Client: The target is a conserved domain protein from Phascolarctobacterium: MSLTEQEKLGVMLFHKRNQLGLRQADVAKRIHMQTPTISTYECGVVKNITLATRIKIAQVLDLSLEEILYDSEKDCLKLRRLKE

The starting minibinder is: MSEEEKEAIRKAKEGYEKAKELAEEKGIEGLGELSFKEVALLQAFRLYINLAVFISEKEAAKYALEVVKKAKEIDDPDELYDYIDEVAEKALKQ

Co-folded model of the target and the binder:
């Protein structure tokens, strides 16, 4: 499956959130956003998530800046291996 | 995939594409124009994409179909989001 850059980011957010046992509503609350907003980031439908927003999400999900800014096919393969 | 699963994914993809068009035209705030039915389709396709990376497209389709079916019985957005998170948790534990 070929994923856009936004979809790759969304997949990583989905995975990390589930590893932490957090609901989308939990993340939304912590960064002062609405649940639908977090859901759309995980959907990959927002073309340009601002750096400020990415930093807030990284803090909640315990992601490094490299992880939140690293958005490639290689990252998707790494995420699949981590699940296994 | 079953024919029912293929149809569910096709419909979910249509909702996803509409959401992309709205986000490109009006930004994230434009997604507020989606009906609940359209939100449900968007979310089913999101689950399909996210799960397909971690389990498989075939298995992800099964869970996406469950969401499409269940959404017909749900009329509260918060209930829908909670249900989808439950499905995702179940799928990732298998």
């Amino acid at each position: 499956m070929s994923l856009t850059e936004q979809e790759k980011l969304g997949v990583m957010l989905f995975h990390k959130r589930n590893q932490l046992g957090l609901r989308q509503a939990d993340v939304a609350k912590r960064i002062h956003m609405q649940t639908p907003t977090i859901s759309t980031y995980e959907c990959g439908v927002v073309k340009n998530i601002t750096l400020a927003t990415r930093i807030k999400i990284a803090q909640v999900l315990d992601l490094s800046l490299e992880e939140i800014l690293y958005d490639s096919e290689k990252d998707c393969l790494k995420l699949r291996r981590l699940k296994e | 995939m079953s024919e029912e699963e293929k149809e569910a994914i096709r419909k979910a993809k249509e909702g996803y594409e509409k959401a992309k068009e709205l986000a490109e035209e009006k930004g994230i705030e434009g997604l507020g124009e989606l009906s609940f039915k359209e939100v449900a389709l968007l979310q089913a396709f999101r689950l399909y994409i996210n799960l397909a990376v971690f389990i498989s497209e075939k298995e992800a389709a099964k869970y996406a179909l469950e969401v499409v079916k269940k959404a017909k019985e749900i009329d509260d957005p918060d209930e829908l989001y909670d249900y989808i998170d439950e499905v995702a948790e179940k799928a990732l534990k298998q």

Consultant: All structures and outcomes here are computed predictions, untested by experiment.

Client: Binder Arg46 forms a salt bridge with target Glu42, touches Cys43 and lies near Arg17. Does swapping arginine 46 to tyrosine damage the interface?

Consultant: Yes, binding likely suffers. No reliable pose emerges, but neutral tyrosine cannot keep that bridge. The starting design remains the parent until a swap improves on it.

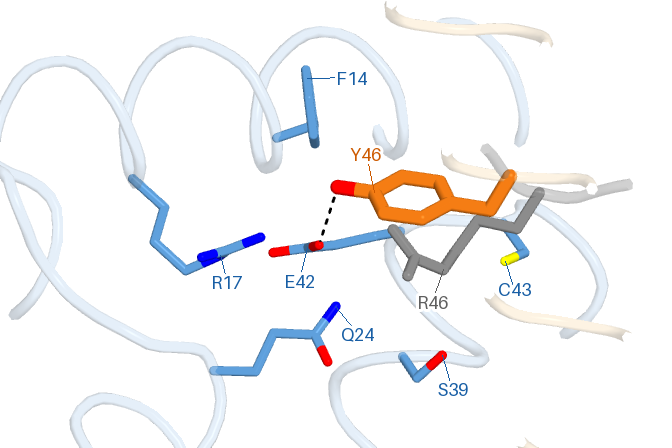
Arginine 46 to tyrosine near target Arg17 and Glu42, with the old side chain gray, the new orange and target residues blue. In every panel, a dashed line is a polar contact in that particular model; some don't hold up in repeat predictions, and the text doesn't count them.

Client: Binder Tyr81 rests on target Thr35 and Pro36. Does tyrosine 81 to tryptophan, with arginine 46 to lysine, make a better binder?

Consultant: No, a worse one is predicted, with an uncertain pose. Lysine's shorter reach or tryptophan's bulk could be responsible.

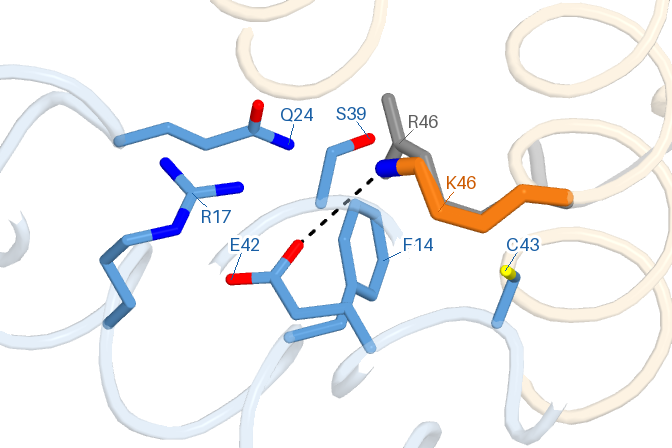
Arginine 46 to lysine near target Glu42 and Cys43.

Client: Binder Phe54 contacts target Val11, Phe14, His15, Leu79 and Lys83. What is the expected effect of phenylalanine 54 to lysine?

Consultant: It is expected to diminish binding. The placement is unclear, but a charge probably suits this largely nonpolar patch poorly.

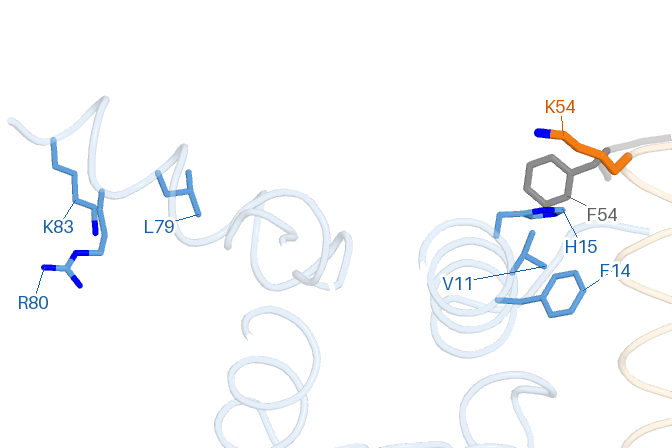
Phenylalanine 54 to lysine near target Val11, Phe14 and His15.

Client: Binder Ile28 touches target Thr37, Tyr41 and Val46, while binder Asn50 touches target Val11 and Phe14. How do isoleucine 28 to glutamate and asparagine 50 to lysine affect recognition?

Consultant: Predicted recognition suffers greatly, leaving no dependable pose. This design alone cannot separate the effects of the two new charges.

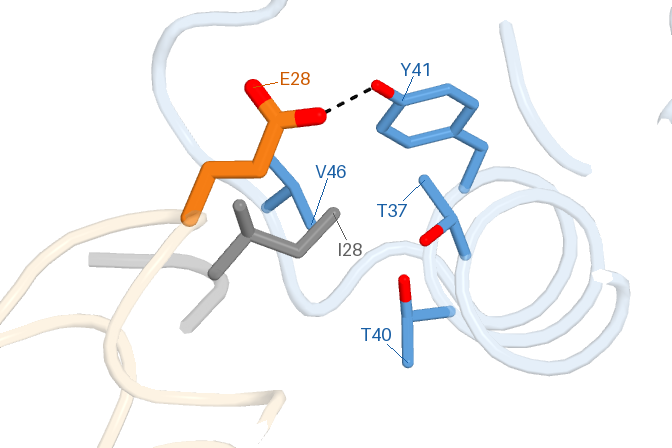
Isoleucine 28 to glutamate near target Tyr41 and Val46.

Client: How does asparagine 50 to lysine alone affect the thermodynamic favourability of binding?

Consultant: It is predicted to fall sharply, again without a settled pose. This swap suffices for a large loss, perhaps by burying a charge against target Val11 and Phe14.

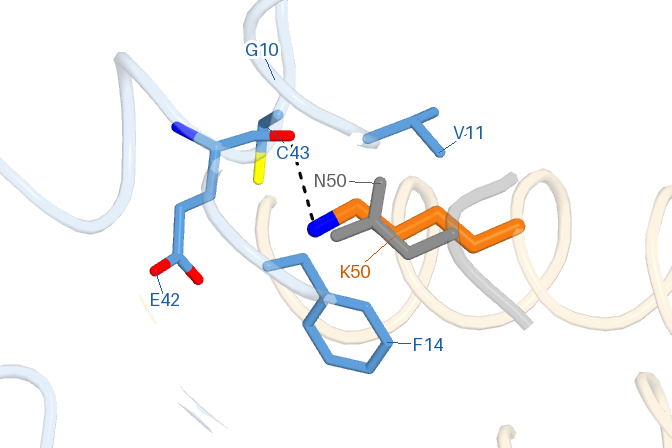
Asparagine 50 to lysine near target Val11 and Phe14.

Client: Binder Glu86 grazes target Arg23. Does binding survive glutamate 86 to valine plus isoleucine 28 to phenylalanine?

Consultant: Yes, it is predicted to stay about the same, so the parent stands. Phe28 meets target Thr37 and Thr40, and Val86 remains marginal. Modest gains and losses may cancel.

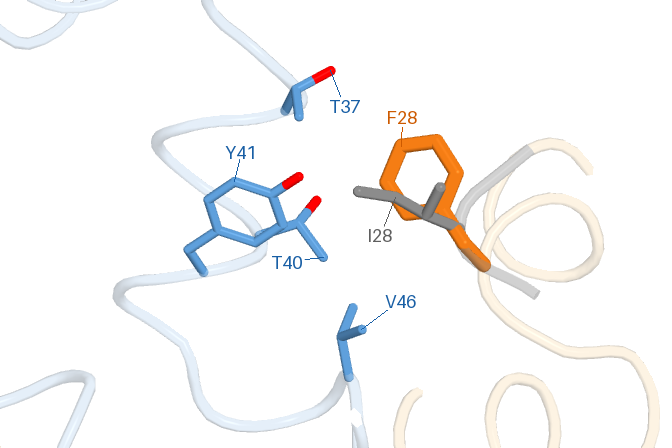
Isoleucine 28 to phenylalanine near target Thr37 and Thr40.

Client: Binder Asp85 pairs with target Arg17, touches Arg23 and hydrogen-bonds to the Gln24 backbone. Does aspartate 85 to isoleucine damage the interface?

Consultant: Yes, binding likely suffers badly. The pose is uncertain, but isoleucine can supply neither the salt bridge nor the hydrogen bond.

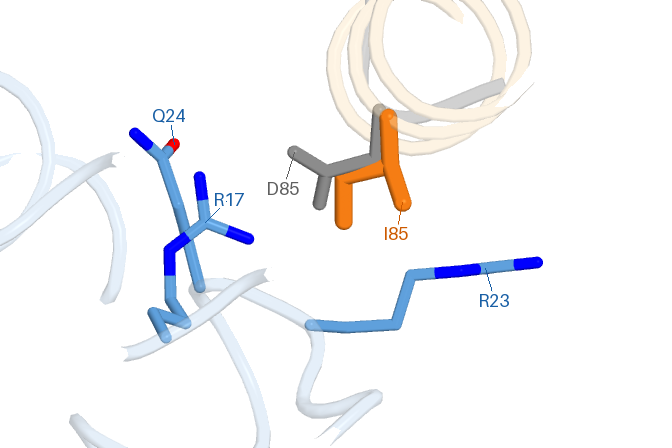
Aspartate 85 to isoleucine, overlaid on the parent's pose, near target Arg17, Arg23 and Gln24.

Client: Back at the target's Val11 and Phe14 patch, does phenylalanine 54 to isoleucine make a better binder?

Consultant: No, predicted binding is much the same, and the swap is left behind. Ile54 still covers target Val11, Phe14 and His15, suggesting that nonpolar bulk matters more than aromaticity.

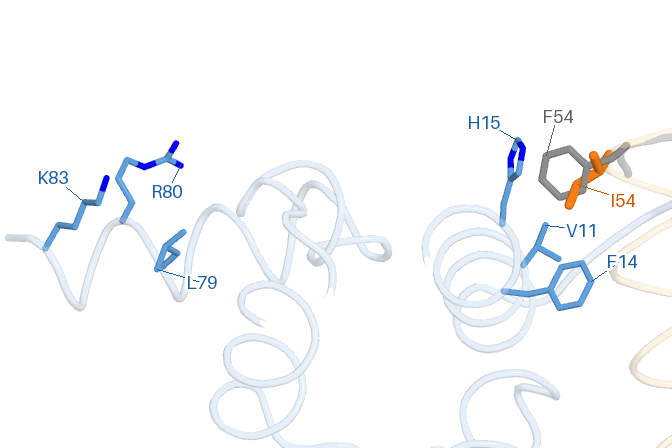
Phenylalanine 54 to isoleucine near target Val11, Phe14 and His15.

Client: Binder Ala23 only brushes target Val45. What should I expect from alanine 23 to glycine?

Consultant: Essentially no effect on binding is expected, so the parent stays. Glycine brushes the same residue, and the methyl group apparently contributes little.

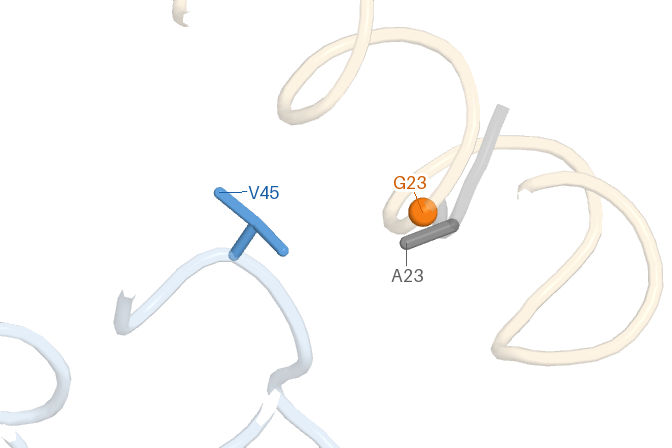
Alanine 23 to glycine near target Val45.

Client: Binder Leu51, like Phe54, lies against target Phe14. What happens to recognition with leucine 51 to phenylalanine and phenylalanine 54 to aspartate?

Consultant: Modelled recognition suffers severely, with no trustworthy pose. Charge at 54 is again a suspect, though crowding at 51 could contribute.

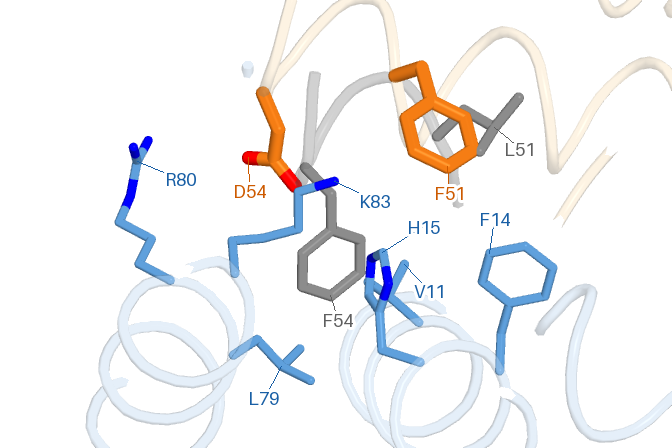
Leucine 51 to phenylalanine and phenylalanine 54 to aspartate near target Val11 and Phe14.

Client: Binder Val53 touches target Val11. How does valine 53 to isoleucine affect the favourability of binding?

Consultant: It goes up in the prediction, and this design becomes the parent. Ile53 keeps that contact, perhaps filling the space better. Elsewhere, binder Glu89 gains a salt bridge to target Arg23, while binder Tyr16 loses target Cys43, so the cause may not be local.

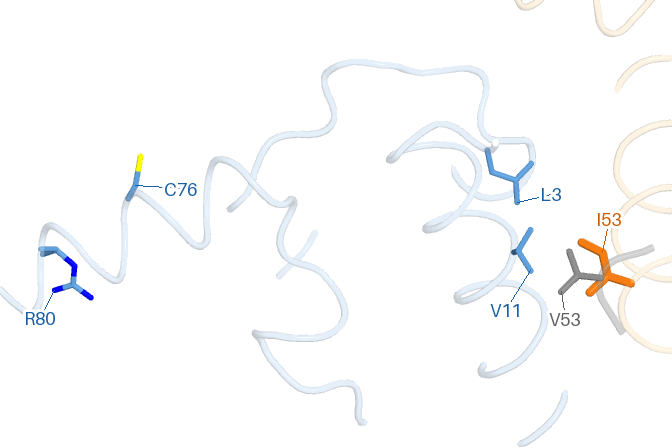
Valine 53 to isoleucine near target Leu3 and Val11.

Client: Binder Ala88 sits against target Phe14. Does binding survive alanine 88 to methionine intact?

Consultant: No, it is predicted to weaken greatly, and no clear pose remains. There is probably too little room for methionine.

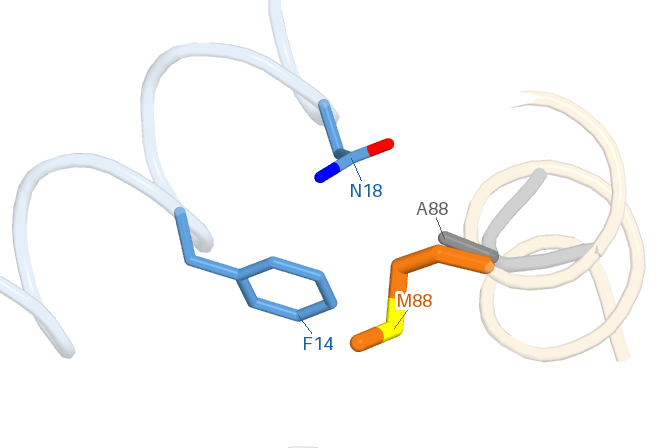
Alanine 88 to methionine, overlaid on the parent's pose, near target Phe14 and Asn18.

Client: Binder Leu47 also touches target Phe14. Does leucine 47 to valine damage the interface?

Consultant: Yes, binding likely suffers. Val47 makes no consistent contact, presumably because it is too short to reach the ring.

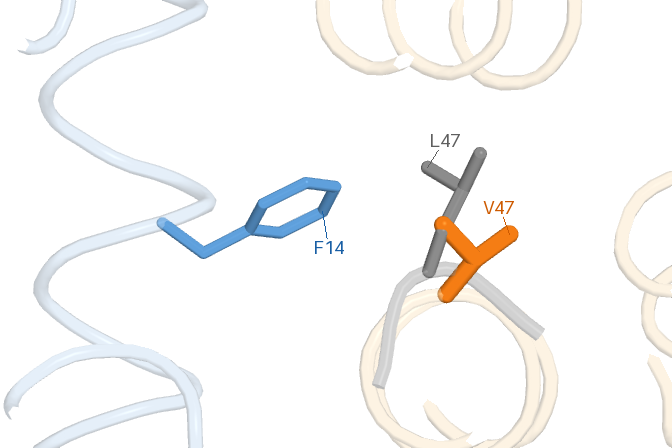
Leucine 47 to valine near target Phe14.

Client: Binder Ile28 now rests on target Tyr41 and Val46. Does isoleucine 28 to glutamate alone make a better binder?

Consultant: Yes, by prediction it does, giving a new parent. Glu28 keeps both contacts and adds a hydrogen bond to target Tyr41, a plausible source of the gain. Its earlier pairing with lysine 50 probably masked any benefit.

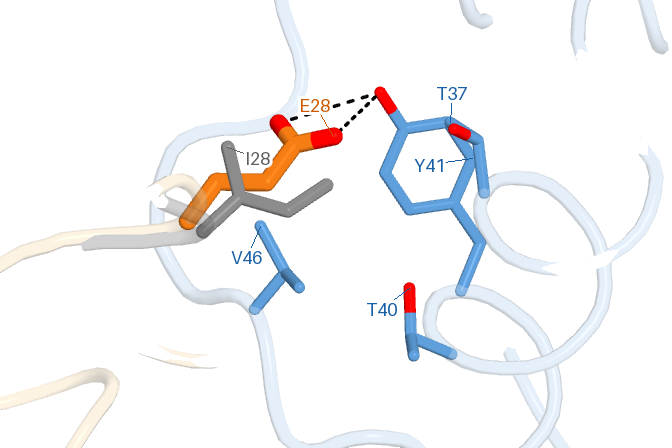
Isoleucine 28 to glutamate near target Tyr41 and Val46.

Client: Binder Asn50 touches target Phe14, and binder Glu89 pairs with target Arg23. What is the expected effect of asparagine 50 to glutamine with glutamate 89 to glutamine?

Consultant: They are expected to enhance binding, and both carry forward. The longer Gln50 keeps its contact and hydrogen-bonds to the target backbone at Gly10 and Glu42. Gln89 trades the salt bridge for hydrogen bonds to target Asn18. Either swap, or both, could explain the gain.

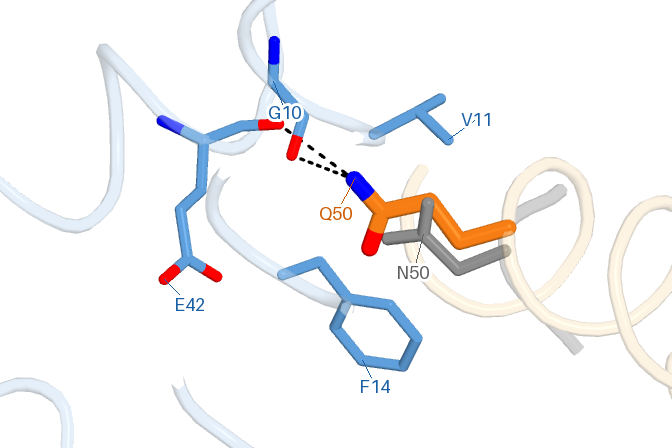
Asparagine 50 to glutamine near target Gly10, Phe14 and Glu42.

Client: Binder Tyr81 now covers target Thr35, Pro36 and Ser39. How does tyrosine 81 to aspartate affect recognition?

Consultant: Predicted recognition suffers. Asp81 hardly reaches that surface, and binder Asp82 loses its salt bridge to target Arg23. The broad ring probably supplies packing that a small acid cannot.

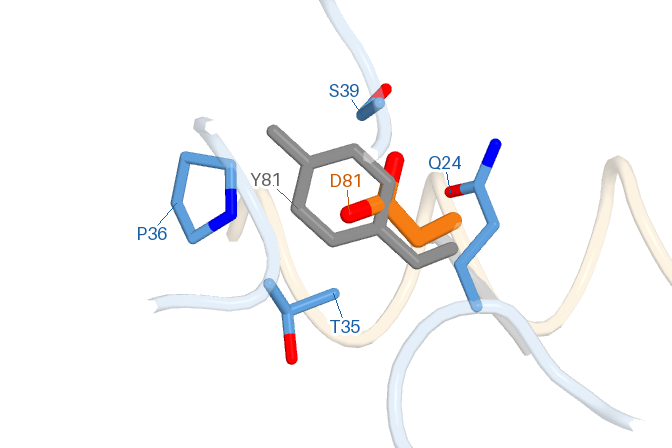
Tyrosine 81 to aspartate near target Thr35, Pro36 and Ser39.

Client: Given that ring's packing and Gln50's bonds to the target backbone, how do tyrosine 81 to leucine and glutamine 50 to isoleucine affect favourability?

Consultant: Computed favourability drops steeply. Ile50 touches target Phe14 without those bonds, Leu81 only skims the target, and binder Leu47, Leu51 and Phe54 lose contact with Phe14. Both swaps may contribute.

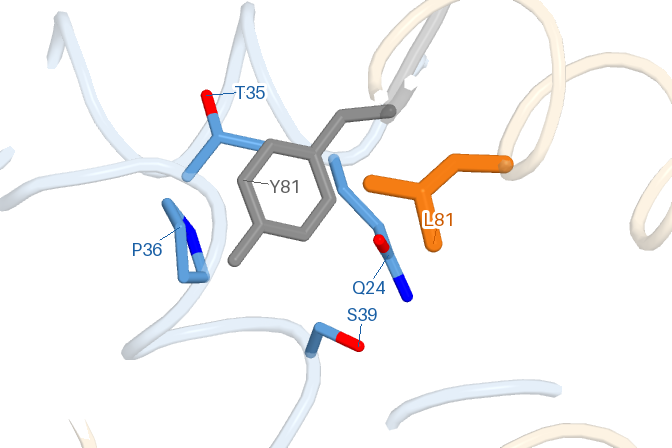
Tyrosine 81 to leucine near target Thr35, Pro36 and Ser39.

Client: Binder Glu24 forms a salt bridge with target Lys47, and binder Phe54 covers target Val11, Phe14 and His15. Does binding survive glutamate 24 to aspartate with phenylalanine 54 to asparagine?

Consultant: No, modelled binding weakens greatly, and the pose shifts. Asp24 scarcely reaches its partner, and Asn54 holds no lasting contact. The shorter acid and the lost nonpolar cover are both plausible causes.

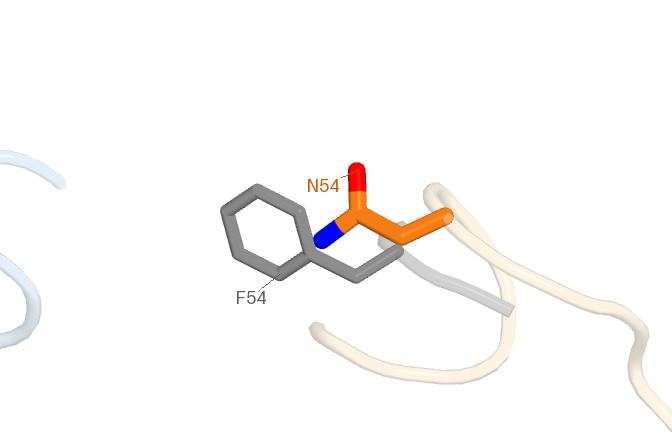
Phenylalanine 54 to asparagine, with the parent overlaid on the new pose and no target residue close enough to draw.

Client: Binder Gln43 hydrogen-bonds to target Ser39. Does glutamine 43 to asparagine damage the interface?

Consultant: No, it likely benefits binding, and the swap is kept. Asn43 retains the bond and binder Arg46 gains packing against target Glu42, though binder Tyr16 loses a hydrogen bond to the target's Cys43 backbone. These contacts do not clearly explain the gain.

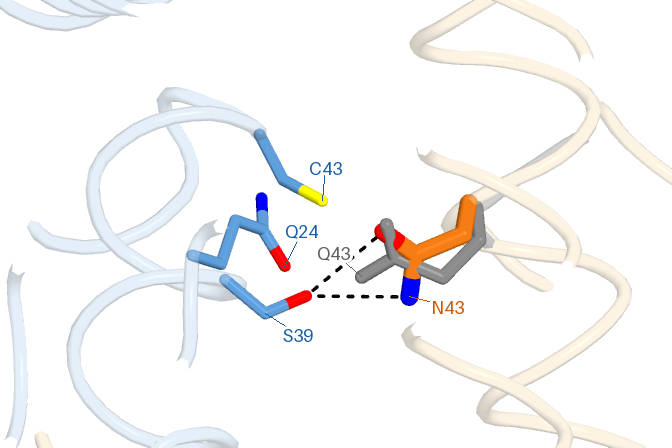
Glutamine 43 to asparagine near target Gln24, Ser39 and Cys43.

Client: Which design is best overall?

Consultant: That last one, predicted to bind far better than the start. It carries valine 53 to isoleucine, isoleucine 28 to glutamate, asparagine 50 to glutamine, glutamate 89 to glutamine and glutamine 43 to asparagine.

Its sequence is: MSEEEKEAIRKAKEGYEKAKELAEEKGEEGLGELSFKEVALLNAFRLYIQLAIFISEKEAAKYALEVVKKAKEIDDPDELYDYIDEVAQKALKQ

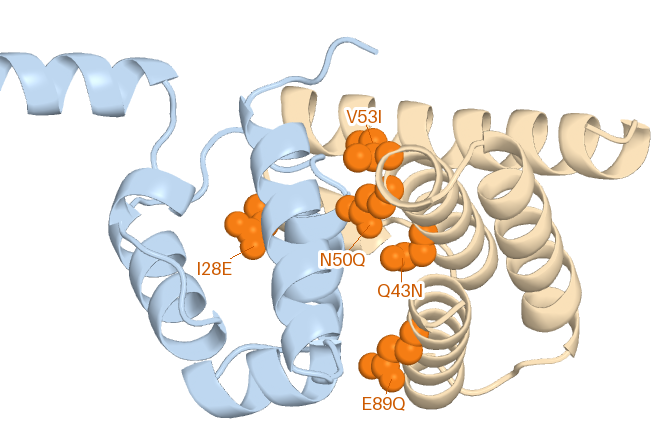
The final complex, with the target pale blue, the binder pale orange and side chains changed from the start as orange spheres.

Client: What does this target want from a binder?

Consultant: The predictions favour nonpolar cover around target Val11 and Phe14: leucine at binder positions 47 and 51, isoleucine at 53, phenylalanine or isoleucine at 54, and a small alanine at 88. Tyrosine at 81 suits the target's Thr35 and Pro36 surface.

They also favour matched polar partners: binder Arg46 for target Glu42, Asp85 for target Arg17, Glu28 for target Tyr41 and Asn43 for target Ser39. Glutamines at 50 and 89 are supported as a pair.

They argue against lysine at 50, charge at 54, bulk at 88, shorter side chains at 47 or 81, and giving up the salt bridges at 46 and 85.